Minibinder mutations against a Burkholderia DnaB-like helicase N-terminal domain

A tryptophan in a loop, beside a helical face rich in nonpolar side chains, marks the binding site on this target, a DnaB-like helicase N-terminal domain-containing protein from Burkholderia. All structures and binding effects here are computed, not measured.

Target sequence: MLIDETDEYTFGEQIVLNAYLCRMARADTDWAWLCPADFSHDLHGRIFRHIRKLACEGTEHNVATVLDSMLTDRRSCVTPAVREYVEWLADGLPLPIAATQRAFHAFMQSTVSRRLHALTGAHAE

Starting binder, 88 residues: SEYDRLLDEFLEEIRGYDFDDDIVEFAEAFVKRIKKRSKRISPKQVKKFLRLARKAILFFLTGLVIFNRRTGDIEELRRARELLKRFR

The two are predicted to dock like this:
Amino acid sequence: MLIDETDEYTFGEQIVLNAYLCRMARADTDWAWLCPADFSHDLHGRIFRHIRKLACEGTEHNVATVLDSMLTDRRSCVTPAVREYVEWLADGLPLPIAATQRAFHAFMQSTVSRRLHALTGAHAE
Amino acid sequence: SEYDRLLDEFLEEIRGYDFDDDIVEFAEAFVKRIKKRSKRISPKQVKKFLRLARKAILFFLTGLVIFNRRTGDIEELRRARELLKRFR
Repeated sequence: MLIDETDEYTFGEQIVLNAYLCRMARADTDWAWLCPADFSHDLHGRIFRHIRKLACEGTEHNVATVLDSMLTDRRSCVTPAVREYVEWLADGLPLPIAATQRAFHAFMQSTVSRRLHALTGAHAE
Repeated sequence: SEYDRLLDEFLEEIRGYDFDDDIVEFAEAFVKRIKKRSKRISPKQVKKFLRLARKAILFFLTGLVIFNRRTGDIEELRRARELLKRFR
């Protein structure tokens, strides 16, 4: 697997991407505050960028449309391993209730901590 | 002071909802982190930081709606939707 799903912070990122790929969430309305830089893995940020692009265009974001969008963007570098990973995010990611809740909370906490640090770390003294 | 008032009002508001303990704990820790600043933070900056905290709570509540809809927990889904609607 390209990215280790046993890491709780990584799993939280995977849960968010799964929600978009399975149409449980819309990237233009649900968690609209997120940006690619909030994802610690470059691949997750790339996938999210294309999900958001499709949402803003009013296009359904699923495995097929996201992969098609990524293929038209040379920066996305879609390999067979990337295709398999995106498919697994949508169809193969296990979502046990307790672990899913913990991982989502961990991702939220990490994202907020980074953003708070950026806001307070400006050192405007 | 307006600084203390803003922080106290935020916590009073959060505690007035029927939020899970995790959300209340987050809000309390967030306020403590703001209070630990050695430099005086302006009321404008406090409002900006509290806006960030609100976005985080909305993020979590949205997640509760989405995941409870997925698992089919109808009671928790209704509760999460009500909280999201009231807090927004």

Each trial mutates the parent, the best binder so far. The binder meets the target through its second and third helices.

Trial 1. Alanine in place of Arg37 (helix 2), with glutamate in place of Leu52 (helix 3), is predicted to bind worse. Alanine loses the arginine's hydrogen bond to target Thr120. Leucine lies against target Trp33, Val112, Arg115 and Leu116, whereas glutamate only grazes Trp33. A charge probably suits this largely nonpolar patch poorly, though either mutation could be responsible.

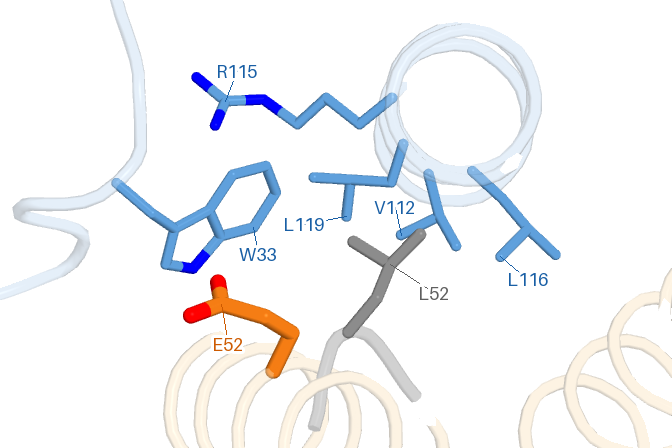
Glutamate in place of Leu52 near target Trp33, Val112 and Leu116, with the old side chain gray, the new one orange and target residues blue. These views use one predicted model apiece and draw its polar contacts as dashes; the text follows the consensus of the predictions, so the two can differ.

Trial 2. With serine in place of Phe26 (helix 2), predicted binding is reduced. The ring rests on target Val112, while serine instead hydrogen-bonds to target His105 and Gln109. These bonds apparently do not repay the lost hydrophobic packing.

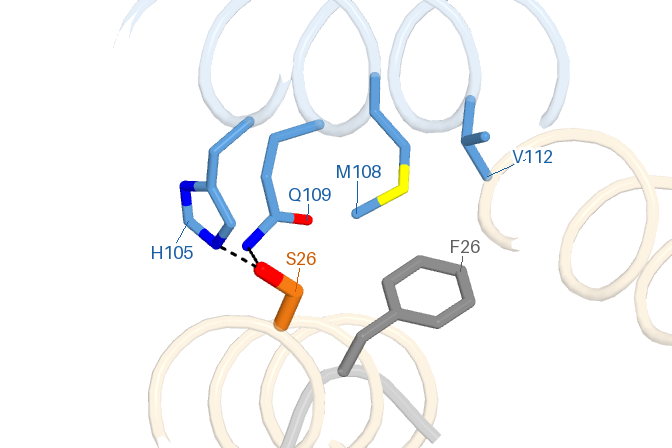
Serine in place of Phe26, with target His105, Gln109 and Val112.

Trial 3. Threonine in place of Arg33 and aspartate in place of Leu52 together come out behind in the prediction. The binder cannot be placed reliably, so the new contacts are unknown. The parent's arginine hydrogen-bonds to target Ser113, and its leucine covers the patch around target Val112, where an acid may again be unwelcome.

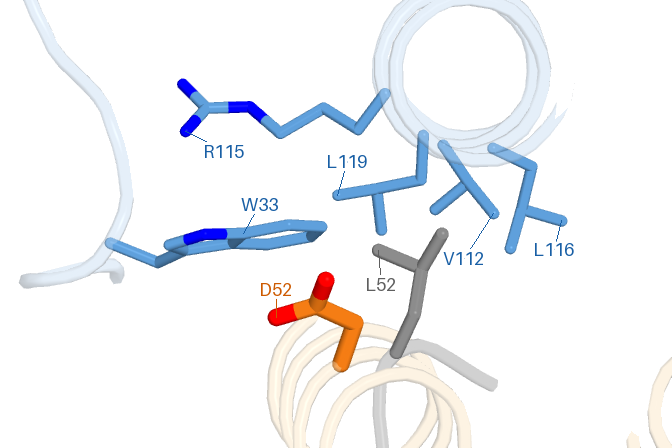
Aspartate in place of Leu52, with target Trp33, Val112 and Leu116.

Trial 4. Lysine in place of Ala29 (helix 2) is predicted to be beneficial. Neither residue touches the target consistently, so contacts do not explain the gain. Lys29 is carried forward.

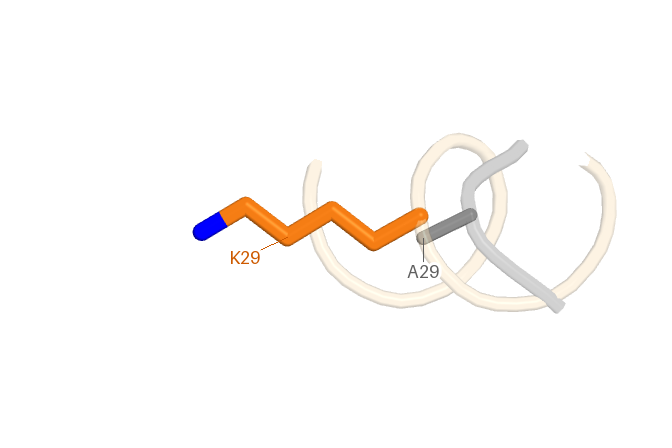
Lysine in place of Ala29, with no target residue near enough to draw.

Trial 5. Serine in place of Phe26, combined with leucine in place of Lys48 (helix 3), is predicted to bind much more weakly. No dependable pose emerges. In this parent Phe26 covers target Met108 and Val112, while Lys48 has no lasting contact. Losing the ring is a plausible cause, given trial 2, but the leucine may contribute.

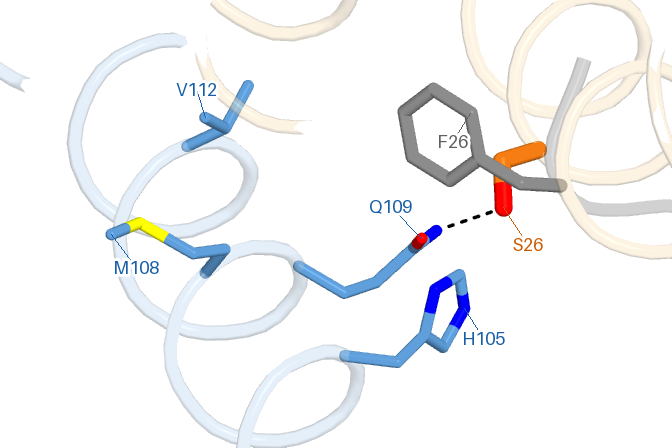
Serine in place of Phe26, with target Met108 and Val112.

Trial 6. With valine in place of Phe30 (helix 2) and leucine in place of Lys48, predicted binding is sharply reduced. The binder's placement is uncertain. Valine may be too short to reach target Val112 and Leu116 as the ring does, although Leu48, shared with trial 5, cannot be ruled out.

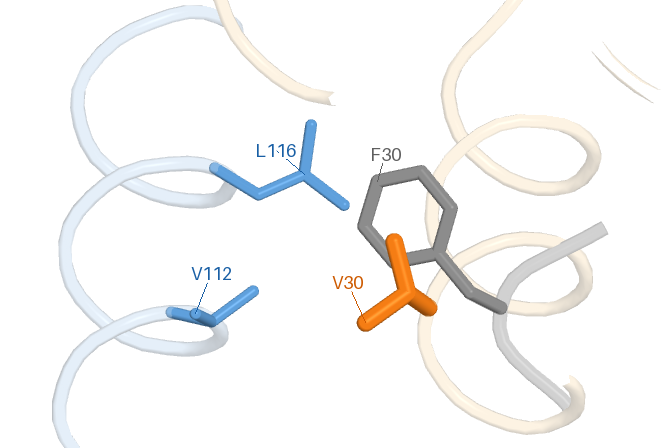
Valine in place of Phe30, with target Val112 and Leu116.

Trial 7. Tyrosine in place of Gln45 and glutamate in place of Thr62, both in helix 3, come out ahead in the prediction. Tyrosine stays against target His123 but lacks the glutamine's hydrogen bond. Threonine touches target Asp30 and Trp31; glutamate keeps the Trp31 contact and hydrogen-bonds to its backbone. A loop's free backbone amides suit a carboxylate, which may explain the gain, but neither mutation is tested alone. Both enter the parent.

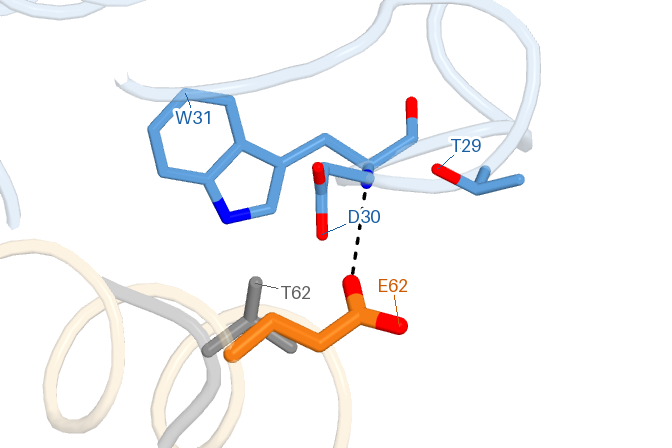
Glutamate in place of Thr62, with target Asp30 and Trp31.

Trial 8. Aspartate in place of both Gly63 and Arg69 (helix 3) is predicted to be strongly deleterious. The complex has no trustworthy pose. Glycine sits close to target Trp31 and Phe104, probably leaving little room for a side chain. The other mutation removes the arginine's hydrogen bond to the backbone of target Met24.

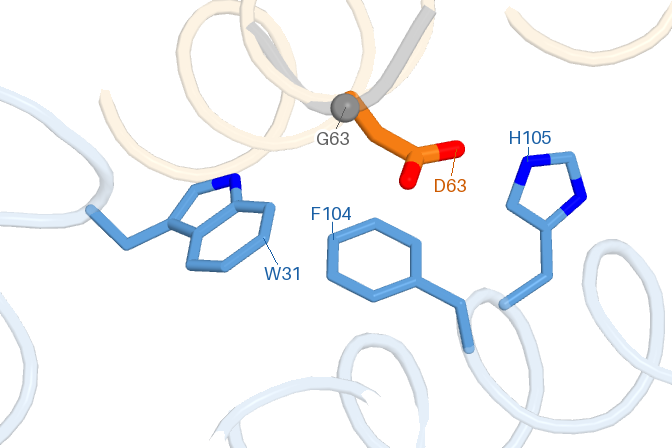
Aspartate in place of Gly63, with target Trp31 and Phe104.

Trial 9. Methionine in place of Arg70 (helix 3) is predicted to bind much worse. Arginine hydrogen-bonds to target Asn18 and lies along Met24 and Leu95; methionine retains only Met24. Binder Asp22 also loses its hydrogen bond to target His105. In this setting, methionine seems to gain too little packing to offset the losses.

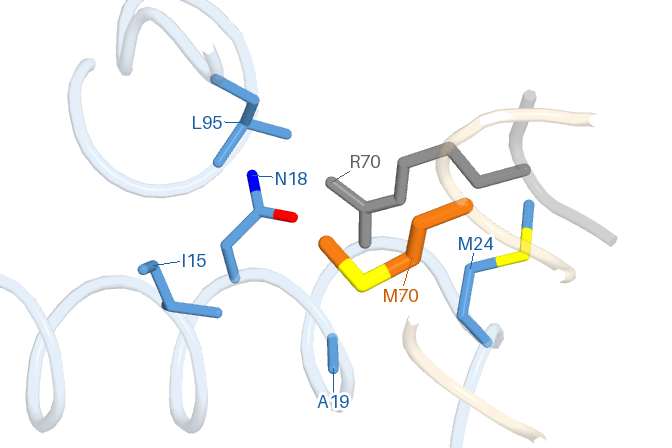
Methionine in place of Arg70, with target Asn18, Met24 and Leu95.

Trial 10. Proline in place of Phe30, with valine in place of Ala56 (helix 3), comes out far behind in the prediction. No binding position is well supported. Proline removes the ring from target Val112 and Leu116 and probably disturbs helix 2. Valine may also crowd target Met108 and Val112, which alanine already touches.

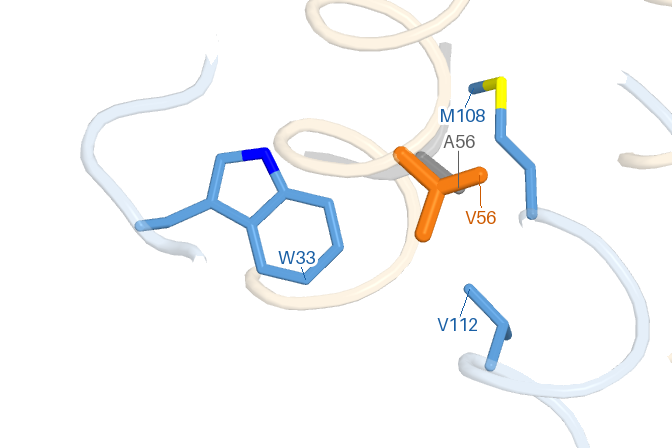
Valine in place of Ala56, with target Trp33, Met108 and Val112.

Trial 11. With isoleucine in place of Tyr45 and phenylalanine in place of Ile66 (helix 3), predicted binding is greatly reduced. Position 45 still meets target His123. The new ring reaches target Ala19 and keeps Met24 and Trp31, but gives up Ala25 and Asp30. Binder Phe67 shifts away from target Ile15, suggesting that the added bulk disturbs the local fit.

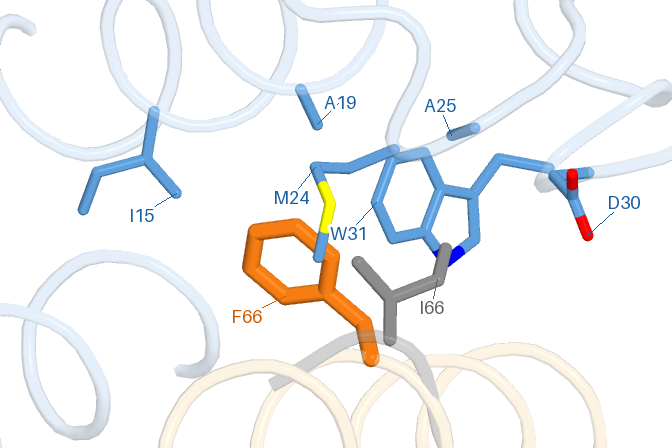
Phenylalanine in place of Ile66, with target Ala19, Met24, Ala25 and Trp31.

Trial 12. Isoleucine in place of Asp22 (helix 2), together with methionine in place of Arg70, is predicted to bind far more tightly. Isoleucine trades the hydrogen bond to target His105 for packing against His105 and Gln109. Methionine gives up target Asn18 and Leu95 but now nestles among Ile15, Ala19 and Met24. Only Ile22 separates this design from trial 9, so it makes the difference when Met70 is present, perhaps by reseating the binder. Its effect alongside Arg70 is untested. Both mutations are kept.

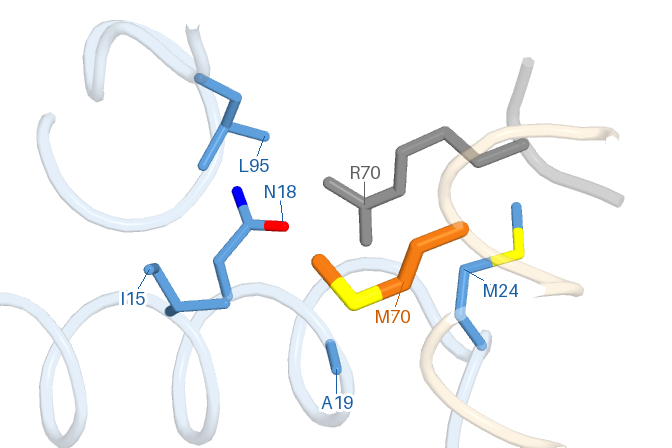
Methionine in place of Arg70, with target Ile15, Ala19 and Met24.

Trial 13. Phenylalanine in place of Leu52 and lysine in place of Ile66 are predicted to bind far worse. Leucine touches target Leu119 in this parent, and the ring adds Trp33, Val112, Arg115 and Leu116. Lysine forms a salt bridge with target Asp30 but loses the isoleucine's contact with Phe104. Binder Phe26 also leaves target Leu116, so the new contacts may come at the expense of the existing fit.

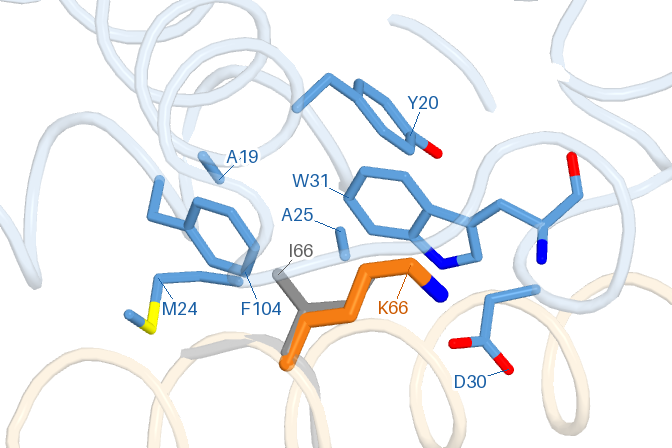
Lysine in place of Ile66, with target Asp30, Trp31 and Phe104.

Trial 14. Valine in place of Arg33 (helix 2) is predicted to be highly deleterious. Arginine now only brushes target His117, and valine makes no consistent contact, which hardly explains so large a drop. Valine's low helix propensity is one possibility.

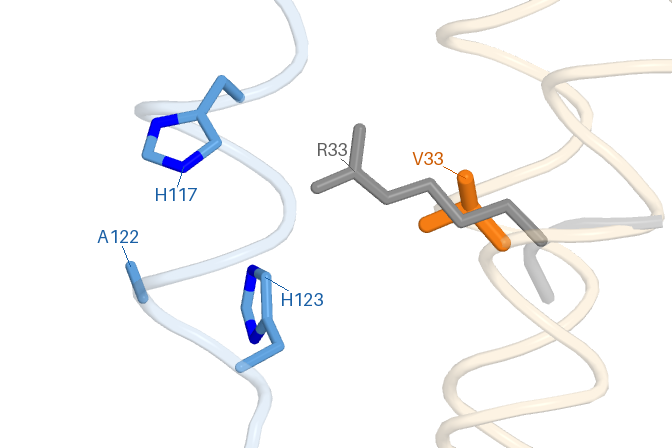
Valine in place of Arg33, with target His117 and His123.

Trial 15. With tryptophan in place of Phe59 (helix 3), the design is predicted to bind much more weakly. Both residues make a backbone hydrogen bond with target Trp31 and fit among Trp31, Trp33, Leu34, Met108 and Thr111. Tryptophan gains target Phe104 and loses Val112, while binder Ile22, Phe26 and Ala56 each lose contact with part of the site. The larger ring seems to push its neighbors out of position.

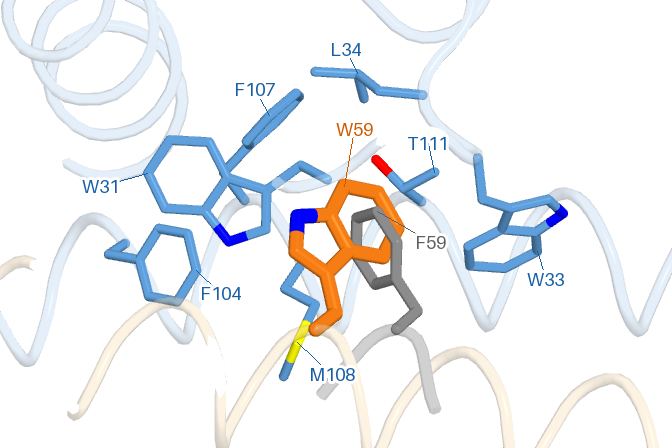
Tryptophan in place of Phe59, with target Trp31, Trp33, Phe104 and Met108.

Trial 16. Isoleucine in place of Ala56 and valine in place of Phe60 (helix 3) come out well behind in the prediction. Isoleucine meets target Trp33 and Val112, just as alanine does. Phenylalanine covers target Met108, Gln109 and Val112, whereas valine only skims Met108 and Val112. Lost packing is a likely cause, though crowding at position 56 may add to it.

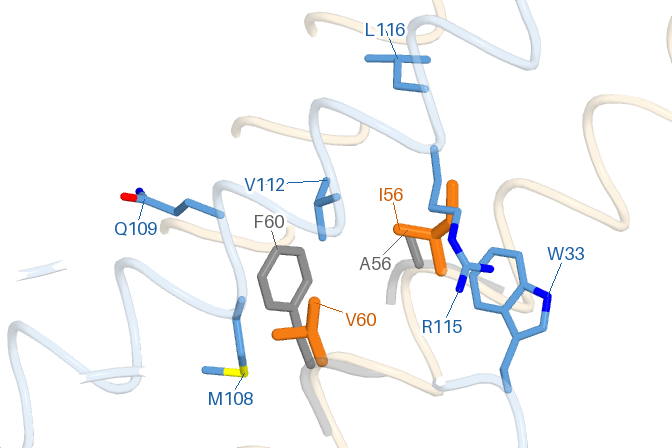
Isoleucine in place of Ala56 and valine in place of Phe60, with target Trp33, Met108 and Val112.

Trial 17. With valine in place of Ile22 and arginine in place of Gly63, predicted binding is severely reduced. The pose is unresolved. Valine may cover target His105 and Gln109 less well, and arginine must fit where glycine already approaches target Trp31, Phe104 and Met108. As in trial 8, crowding is plausible but is not tested separately.

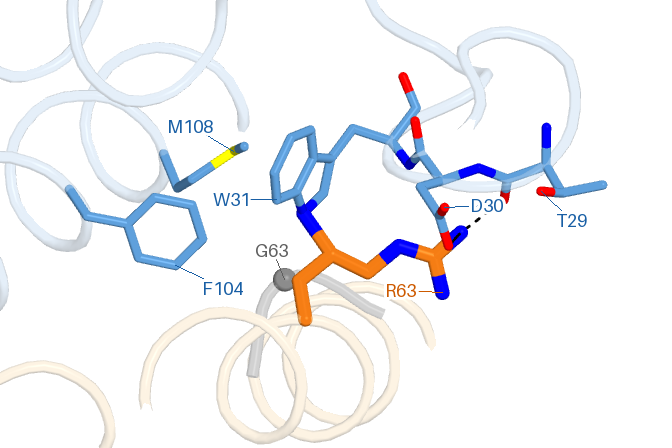
Arginine in place of Gly63, with target Trp31, Phe104 and Met108.

The best design is that of trial 12, carrying Ile22, Lys29, Tyr45, Glu62 and Met70. It is predicted to bind far better than the starting binder, with a confidently modelled interface.

Final sequence: SEYDRLLDEFLEEIRGYDFDDIIVEFAEKFVKRIKKRSKRISPKYVKKFLRLARKAILFFLEGLVIFNRMTGDIEELRRARELLKRFR

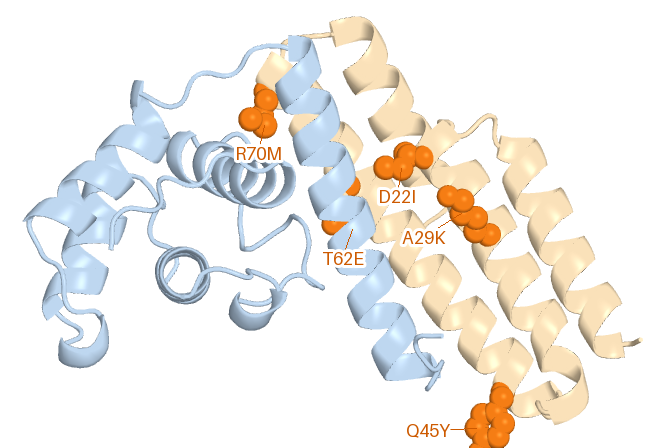
The final complex, with the target pale blue, the binder pale orange and side chains that differ from the start as orange spheres.

For this target, the predictions favor a closely fitted hydrophobic face. Binder Phe59 sits between the target's Trp31 loop and the helix bearing Met108, while binder Phe26, Phe30 and Phe60 cover the stretch from target Met108 to Leu116. Binder Leu52 meets target Leu119, and binder Ile66 and Phe67 flank target Phe104. Nonpolar Ile22 and Met70 are favored as a pair, facing target His105 and Met24 respectively. Polar groups suit the target's loops, where binder Glu62 and Arg69 hydrogen-bond to the backbone and Arg69 pairs with target Asp30. Binder Lys29 and Arg33 are also favored, for reasons the contacts leave open.

The predictions disfavor serine at binder position 26, valine at 33, tryptophan at 59 and Met70 without Ile22. On the weaker evidence of paired mutations, they also argue against acids at 52, smaller residues at 30 and 60, anything larger than Ala56 or Gly63, and an aromatic or charged residue at 66.